# Fitting a minibinder to a cysteine methyltransferase

How does a small helical protein hold on to a surface that is partly greasy and partly polar? That is the problem posed by this site on a cysteine methyltransferase from Armatimonadota. Methionine, alanine and tryptophan lie among glutamines, serines and arginine, so a binder must cover the nonpolar groups without leaving the polar ones short of hydrogen-bond partners. All the structures and binding outcomes here come from computation, with none measured.

The target, possibly one domain of a larger protein: MGVKEDIFAVVRTIPRGMVLSYGQVAEMLPTGPMPARIVGQIMAQSPPDVPWQRVVARDGTLAIAKRSPAMAAQQRQLLESEGVTFDPAGRVNMDRHCWQTGGFVGGLFDDE

The 75-residue starting binder: SEEEEAELMSPAERKAALKKTKAFAKALRKDIRKIKKEAGENEDPNSEDAQFFKDMSKMMMRHLKALIKKLKALQ

The binder presents its second and third helices to the target. Every mutation is in the binder, and each design is built on and compared with the current lead, the best design so far.

## E38F

Would E38F be a step backward for this binder? Yes, predicted binding worsens sharply. E38, in helix 2, only grazes the target's R67, yet with phenylalanine there the binder has no reliable docked position. Losing a negative charge near arginine may matter, as may the ring's bulk, but so faint a contact hardly explains so large an effect.

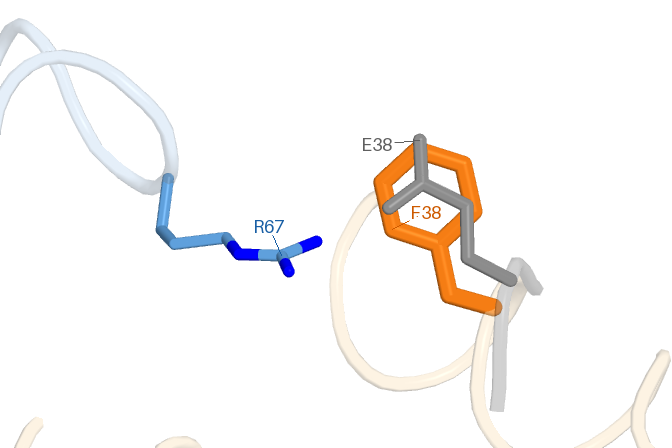
E38F beside the target's R67, with the old side chain in gray, the new one in orange and target residues in blue. Here and below, any dashes link polar atoms that lie close in one sampled model; the text counts only contacts that most of the models share.

## D55E

What would you expect D55E to do to the strength of binding? Probably nothing, by the prediction. In helix 3, D55 rests against the target's Q45 and hydrogen-bonds to it, while the longer glutamate keeps only the touch. Elsewhere, binder M56 reaches target R67, but binder E48 loses its salt bridge to target R37 and binder M60 leaves target S68. The hydrogen bond to Q45 appears dispensable.

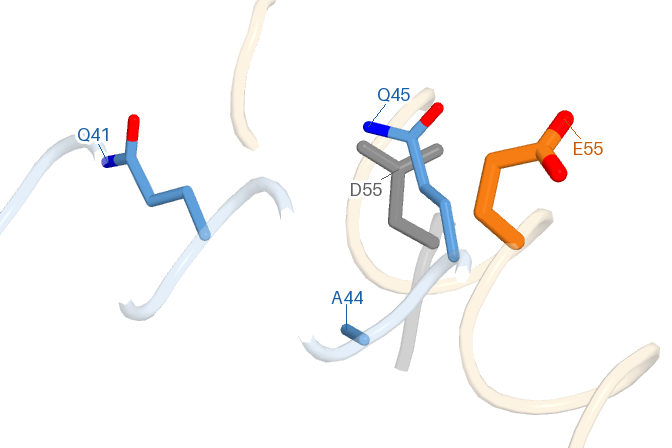
D55E with the target's Q41, A44 and Q45.

## D31N and H63K

Is the variant with D31N and H63K worth synthesizing for tighter binding? No, it is predicted to bind far worse. D31, in helix 2, hydrogen-bonds to the target's S68 and the backbone of A70, while H63, in helix 3, lies against the target's W52 and M71. The variant cannot be placed with confidence. Removing a charged hydrogen-bond acceptor could be responsible, as could bringing lysine to a nonpolar patch; the paired mutations leave this open.

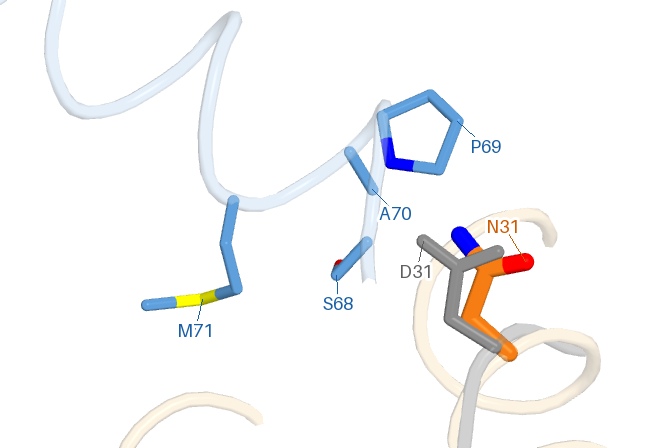
D31N near the target's S68, P69, A70 and M71, with the variant overlaid on the earlier design's pose.

## D31F and F52Q

Is a design with D31F and F52Q likely to gain or lose affinity? It is predicted to lose a great deal, and again no dependable complex emerges. Phenylalanine cannot make D31's hydrogen bonds, and glutamine removes the helix 3 ring that lies against the target's Q41. Both poorly docking double mutants lack the acid at binder position 31, which is suggestive, though neither isolates it.

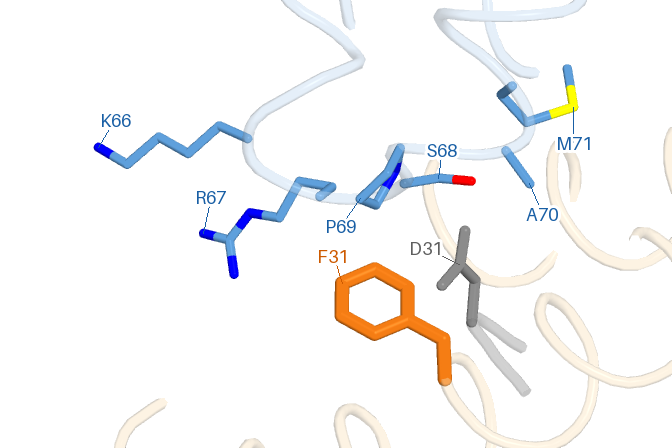
D31F beside target residues K66 through M71, with the variant superimposed on the earlier design's pose.

## E48F

Would E48F set the binder back? No, the prediction is more like standing still. E48, in helix 3, forms a salt bridge with the target's R37, whereas phenylalanine leans on R37 and Q41. Exposed salt bridges often contribute little because water competes for both charges, so the ring may be an even trade. The starting design remains the current lead.

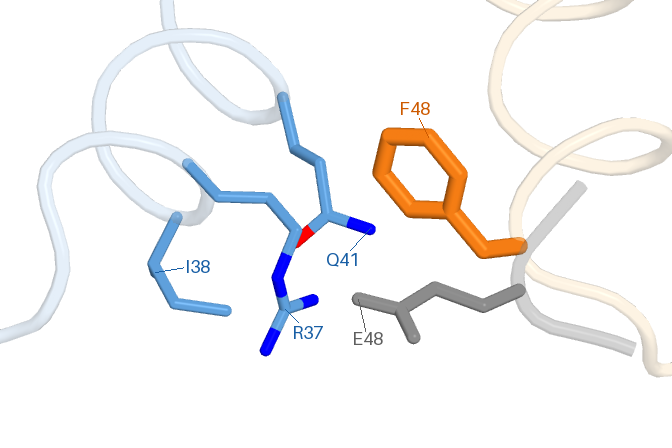
E48F with the target's R37, I38 and Q41.

## N42Q and F53Y

What would you expect from N42Q together with F53Y? Stronger binding, according to the prediction. Binder position 42 is in a loop and makes no lasting target contact with either side chain. In helix 3, F53 lies against the target's R67, and tyrosine, with its added hydroxyl, hydrogen-bonds to it instead. Meanwhile, binder E48, M56 and M60 lose their contacts with target R37, I64 and S68, respectively.

The new bond is a tempting explanation, but neither mutation is tested alone. Both are carried into the current lead.

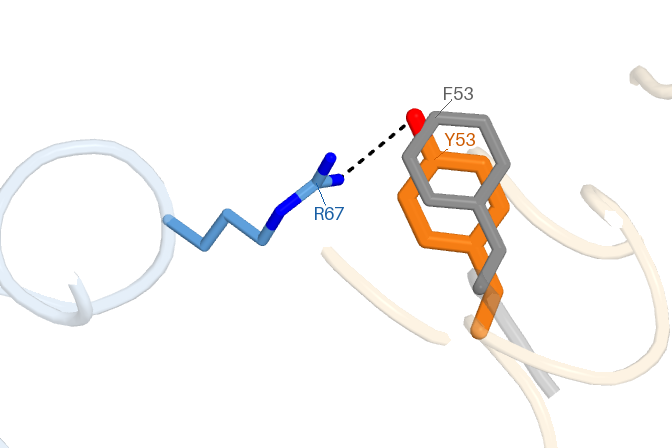
F53Y beside the target's R67.

## F24I

Would F24I be worth making if the goal is tighter binding? Yes, predicted binding improves. F24, in helix 2, touches the target's A73, while isoleucine reaches both A73 and Q74. Binder K20 also meets target Q77, and binder H63 gains a hydrogen bond to target W52, although binder I35 draws away from target R67. The smaller, branched side chain may let the helices settle together more snugly. F24I joins the current lead.

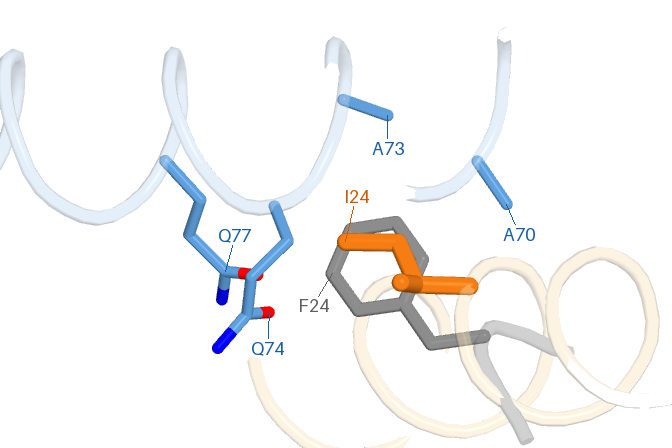
F24I among the target's A70, A73, Q74 and Q77.

## H63N

Should H63N gain or lose affinity for the target? It is predicted to gain a great deal. Asparagine gives up histidine's hydrogen bond to the target's W52 but stays against W52 and M71. It also engages the target's Q74, with hydrogen bonding that involves both side chain and backbone. Binder T21 now hydrogen-bonds to target Q77, and binder M59 settles against target W52 and M71.

A compact amide can both donate and accept hydrogen bonds, which plausibly suits this meeting of polar and nonpolar surfaces. The current lead now carries N42Q, F53Y, F24I and H63N.

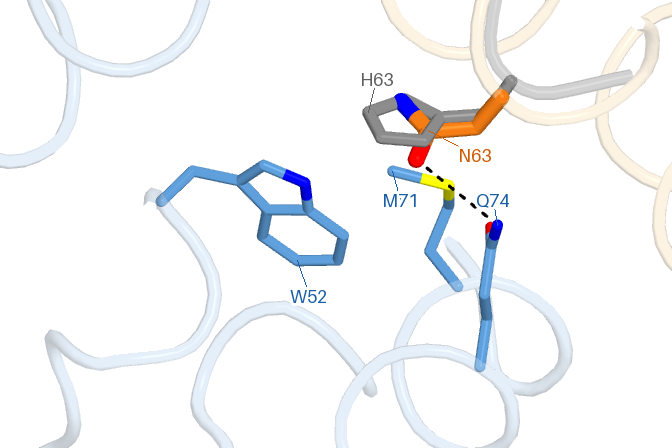
H63N with the target's W52, M71 and Q74.

## Y53E

Is Y53E a step backward? No, predicted binding stays about level. In the current lead, Y53 only brushes the target's R67, and glutamate replaces that with a salt bridge. The attraction may merely repay the cost of drawing water away from the charges. Tyrosine stays, though it no longer looks essential.

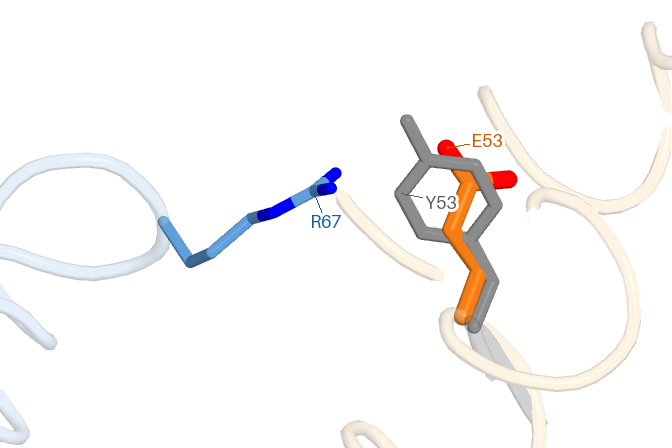
Y53E beside the target's R67.

## L67Q

What might L67Q do to binding strength? It is predicted to weaken it greatly. The binder's L67, in helix 3, nestles against the target's Q74, and glutamine hydrogen-bonds to that residue instead. But binder F52, M59 and N63 lose touch with target R67, M71 and W52, respectively. New contacts elsewhere, including salt bridges from binder E38 and E48 to target R67 and R37, do not compensate. Leucine's nonpolar bulk may be what keeps the helix properly seated.

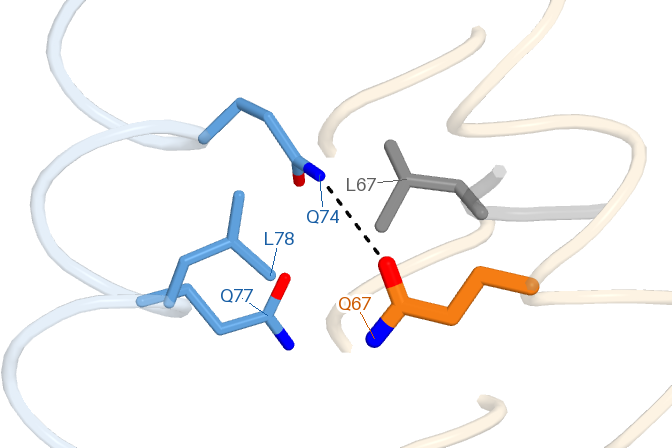
L67Q near the target's Q74, Q77 and L78, with the old binder overlaid on the new pose.

## L67V

Is L67V worth synthesizing for a tighter hold? Probably not, since predicted binding looks unchanged. Valine is shorter than leucine but still lies against the target's Q74. Nonpolar character seems to matter more here than exact length, and the current lead keeps leucine.

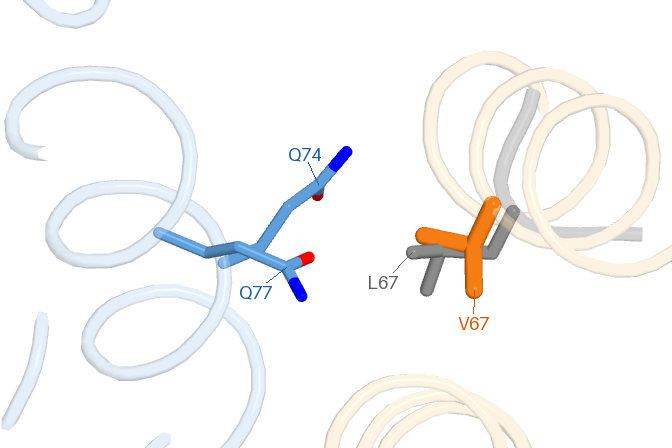
L67V with the target's Q74 and Q77.

## L28K

Is L28K likely to gain or lose affinity? A heavy loss is predicted. L28, in helix 2, covers the target's A70 and M71, and with lysine there no convincing bound arrangement is found. The likely reason is that these nonpolar side chains offer a positive charge nothing to replace the water it must shed.

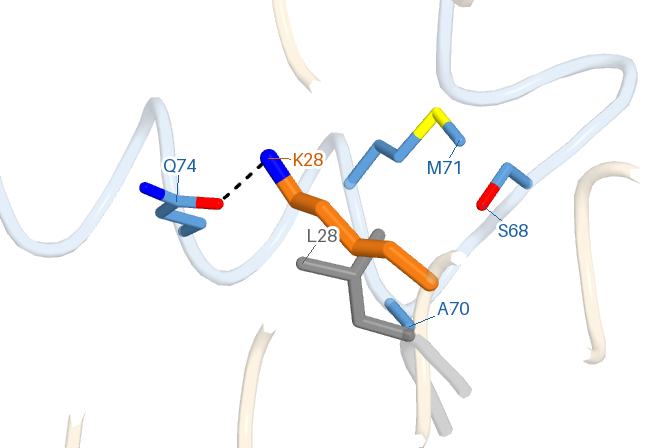
L28K among the target's S68, A70, M71 and Q74.

## F52Y and N63M

Would F52Y with N63M move the binder backward? Yes, modelled binding worsens. At binder position 52, tyrosine keeps phenylalanine's contacts with the target's Q41, A44 and R67 and adds a hydrogen bond to R67. At position 63, methionine still touches the target's W52 and M71 but loses all of asparagine's engagement with Q74. That loss is the likelier cause, given the earlier H63N result, although the two mutations are not separated.

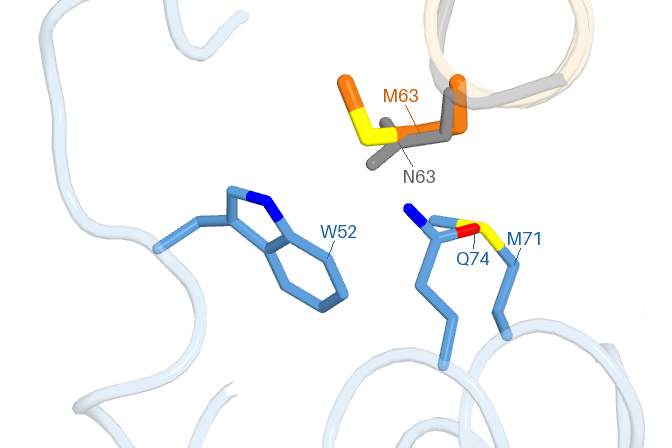
N63M with the target's W52, M71 and Q74.

## L67I

What would you expect L67I to do to binding? The prediction is next to nothing. Isoleucine takes over leucine's contact with the target's Q74, while binder N63 loses its close fit and backbone hydrogen bond with that residue. Evidently some loosening there is tolerated while position 67 stays aliphatic. The current lead is unchanged.

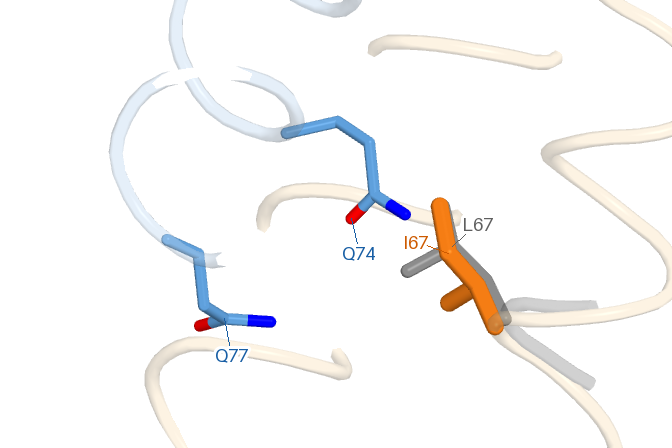
L67I with the target's Q74 and Q77.

## D31E

Does D31E merit synthesis as a tighter binder? Probably not; computed binding is much the same. Glutamate preserves aspartate's hydrogen bonds to the target's S68 and the A70 backbone, and also rests against A70, while binder F52 slips off target Q41. The carboxylate appears to be the useful feature, with some freedom in chain length. Aspartate stays.

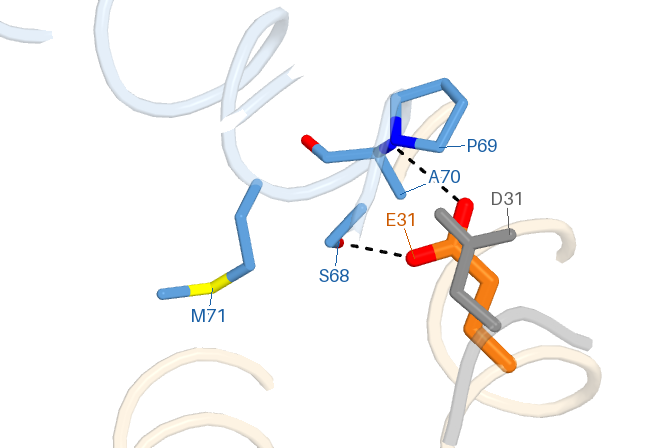
D31E beside the target's S68, P69, A70 and M71.

## R62Y

Will R62Y gain or lose affinity? Likely neither, as predicted affinity holds. R62, in helix 3, hydrogen-bonds to the backbone of the target's S46 and lies against P48 in the same loop. Tyrosine keeps only the proline contact. Binder M56 and M59 pick up target R67 and S46, while binder D55 leaves target A44. These exchanges may cancel, and arginine is retained.

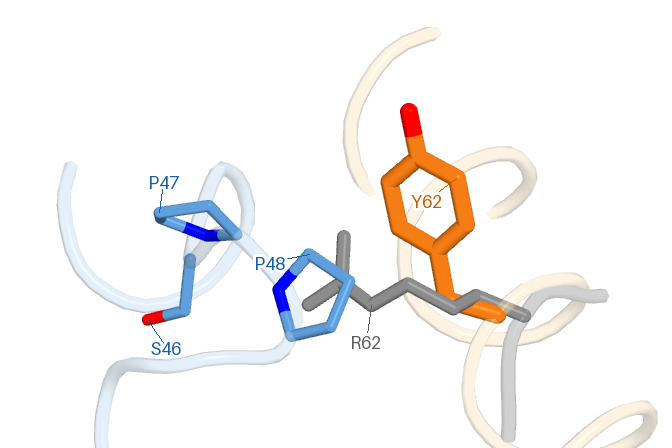
R62Y against the target's S46, P47 and P48.

## L67K

Would L67K be a setback? Yes, a large one in the prediction. Lysine abandons leucine's contact with the target's Q74 and only skims Q77. Binder T21 loses its hydrogen bond to Q77, and binder I24 and F52 leave target A73 and R67. Fresh contacts from binder E2, D31 and F52 to target L78, A70 and G40 suggest a shifted pose. As with glutamine, a polar side chain seems to unseat this part of the binder.

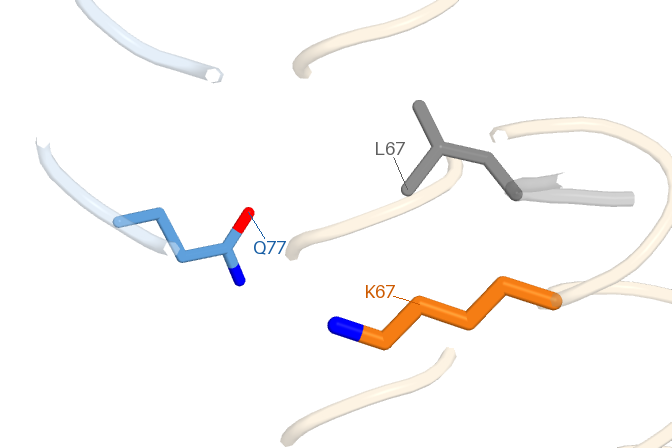
L67K near the target's Q77, with the old binder superimposed on the new pose.

## D55I

What should D55I do to the strength of binding? Weaken it, the prediction says. Aspartate and isoleucine both lie against the target's A44 and Q45, so the contacts do not explain the difference. Since glutamate was tolerated in the starting design, this position may prefer an acidic or water-friendly side chain.

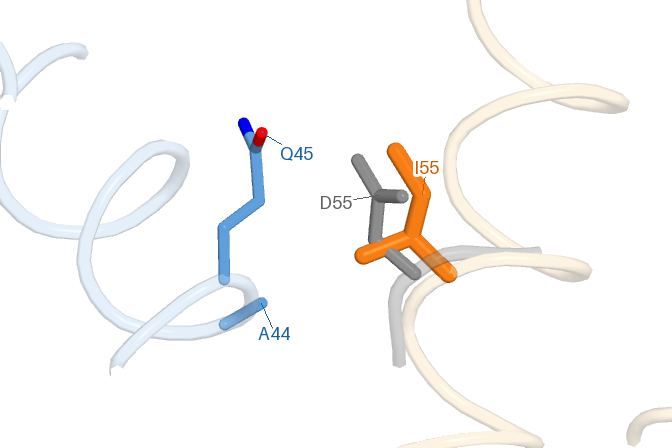
D55I with the target's A44 and Q45.

## L28I and I35L

Is the variant with L28I and I35L worth making? No, it is expected to bind worse. Both positions are in helix 2. I28 keeps leucine's contacts with the target's A70 and M71 and adds Q74, while position 35 grazes target R67 either way. Binder A27 and M60 gain contacts with target A70 and S68, but binder M59 leaves target M71 and binder N63 loses its backbone hydrogen bond with target Q74. Altered branching may disturb the fit, though neither mutation can be singled out.

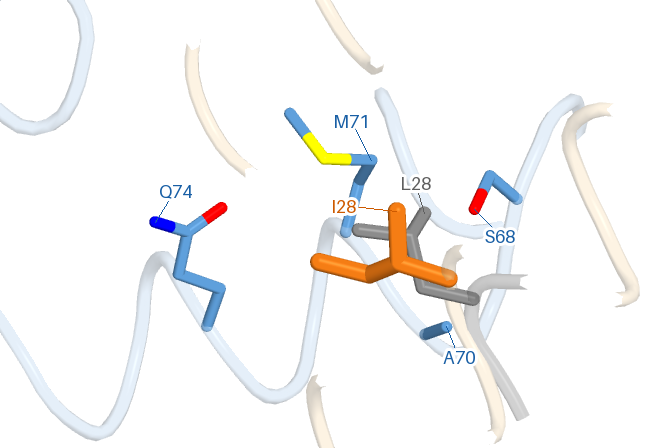
L28I among the target's S68, A70, M71 and Q74.

## What this target wants

The best design overall carries F24I, N42Q, F53Y and H63N. It is predicted to bind far better than the start, with a confidently modelled interface.

Its sequence: SEEEEAELMSPAERKAALKKTKAIAKALRKDIRKIKKEAGEQEDPNSEDAQFYKDMSKMMMRNLKALIKKLKALQ

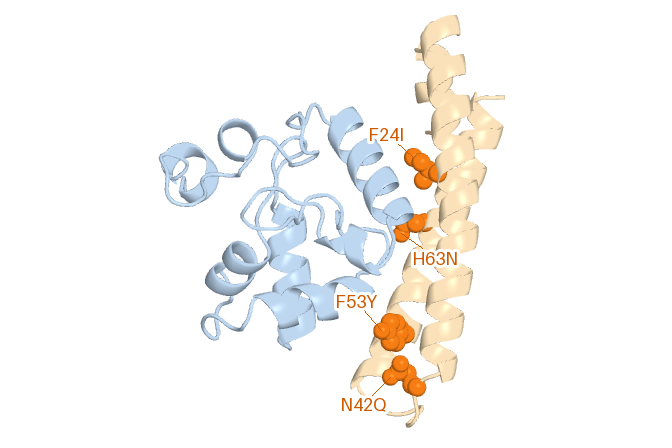
The whole final complex, with the target in pale blue, the binder in pale orange and side chains that differ from the start as orange spheres.

The predictions favor nonpolar cover for the target's A70, M71, A73 and Q74. That means isoleucine over phenylalanine at binder position 24, leucine at 28, and leucine, valine or isoleucine at 67. Binder M59 and M60 add to the cover on target M71, and binder F52 spans target Q41, A44 and R67, though none of these is tested alone.

Alongside this cover, they favor well-placed polar groups. Asparagine at binder position 63, hydrogen-bonding to target Q74, brings the largest predicted gain. An acid at 31 appears to suit target S68 and the A70 backbone, and an acid at 55 is preferred to isoleucine. Binder T21 and K20 complete the modelled interface by pairing with target Q77 and E80. Binder positions 48, 53 and 62 are more forgiving.

The predictions argue against lysine at binder position 28, lysine or glutamine at 67, and phenylalanine at 38. They also give no reason to chase a new hydrogen bond or salt bridge for its own sake, least of all at the expense of the nonpolar fit around it.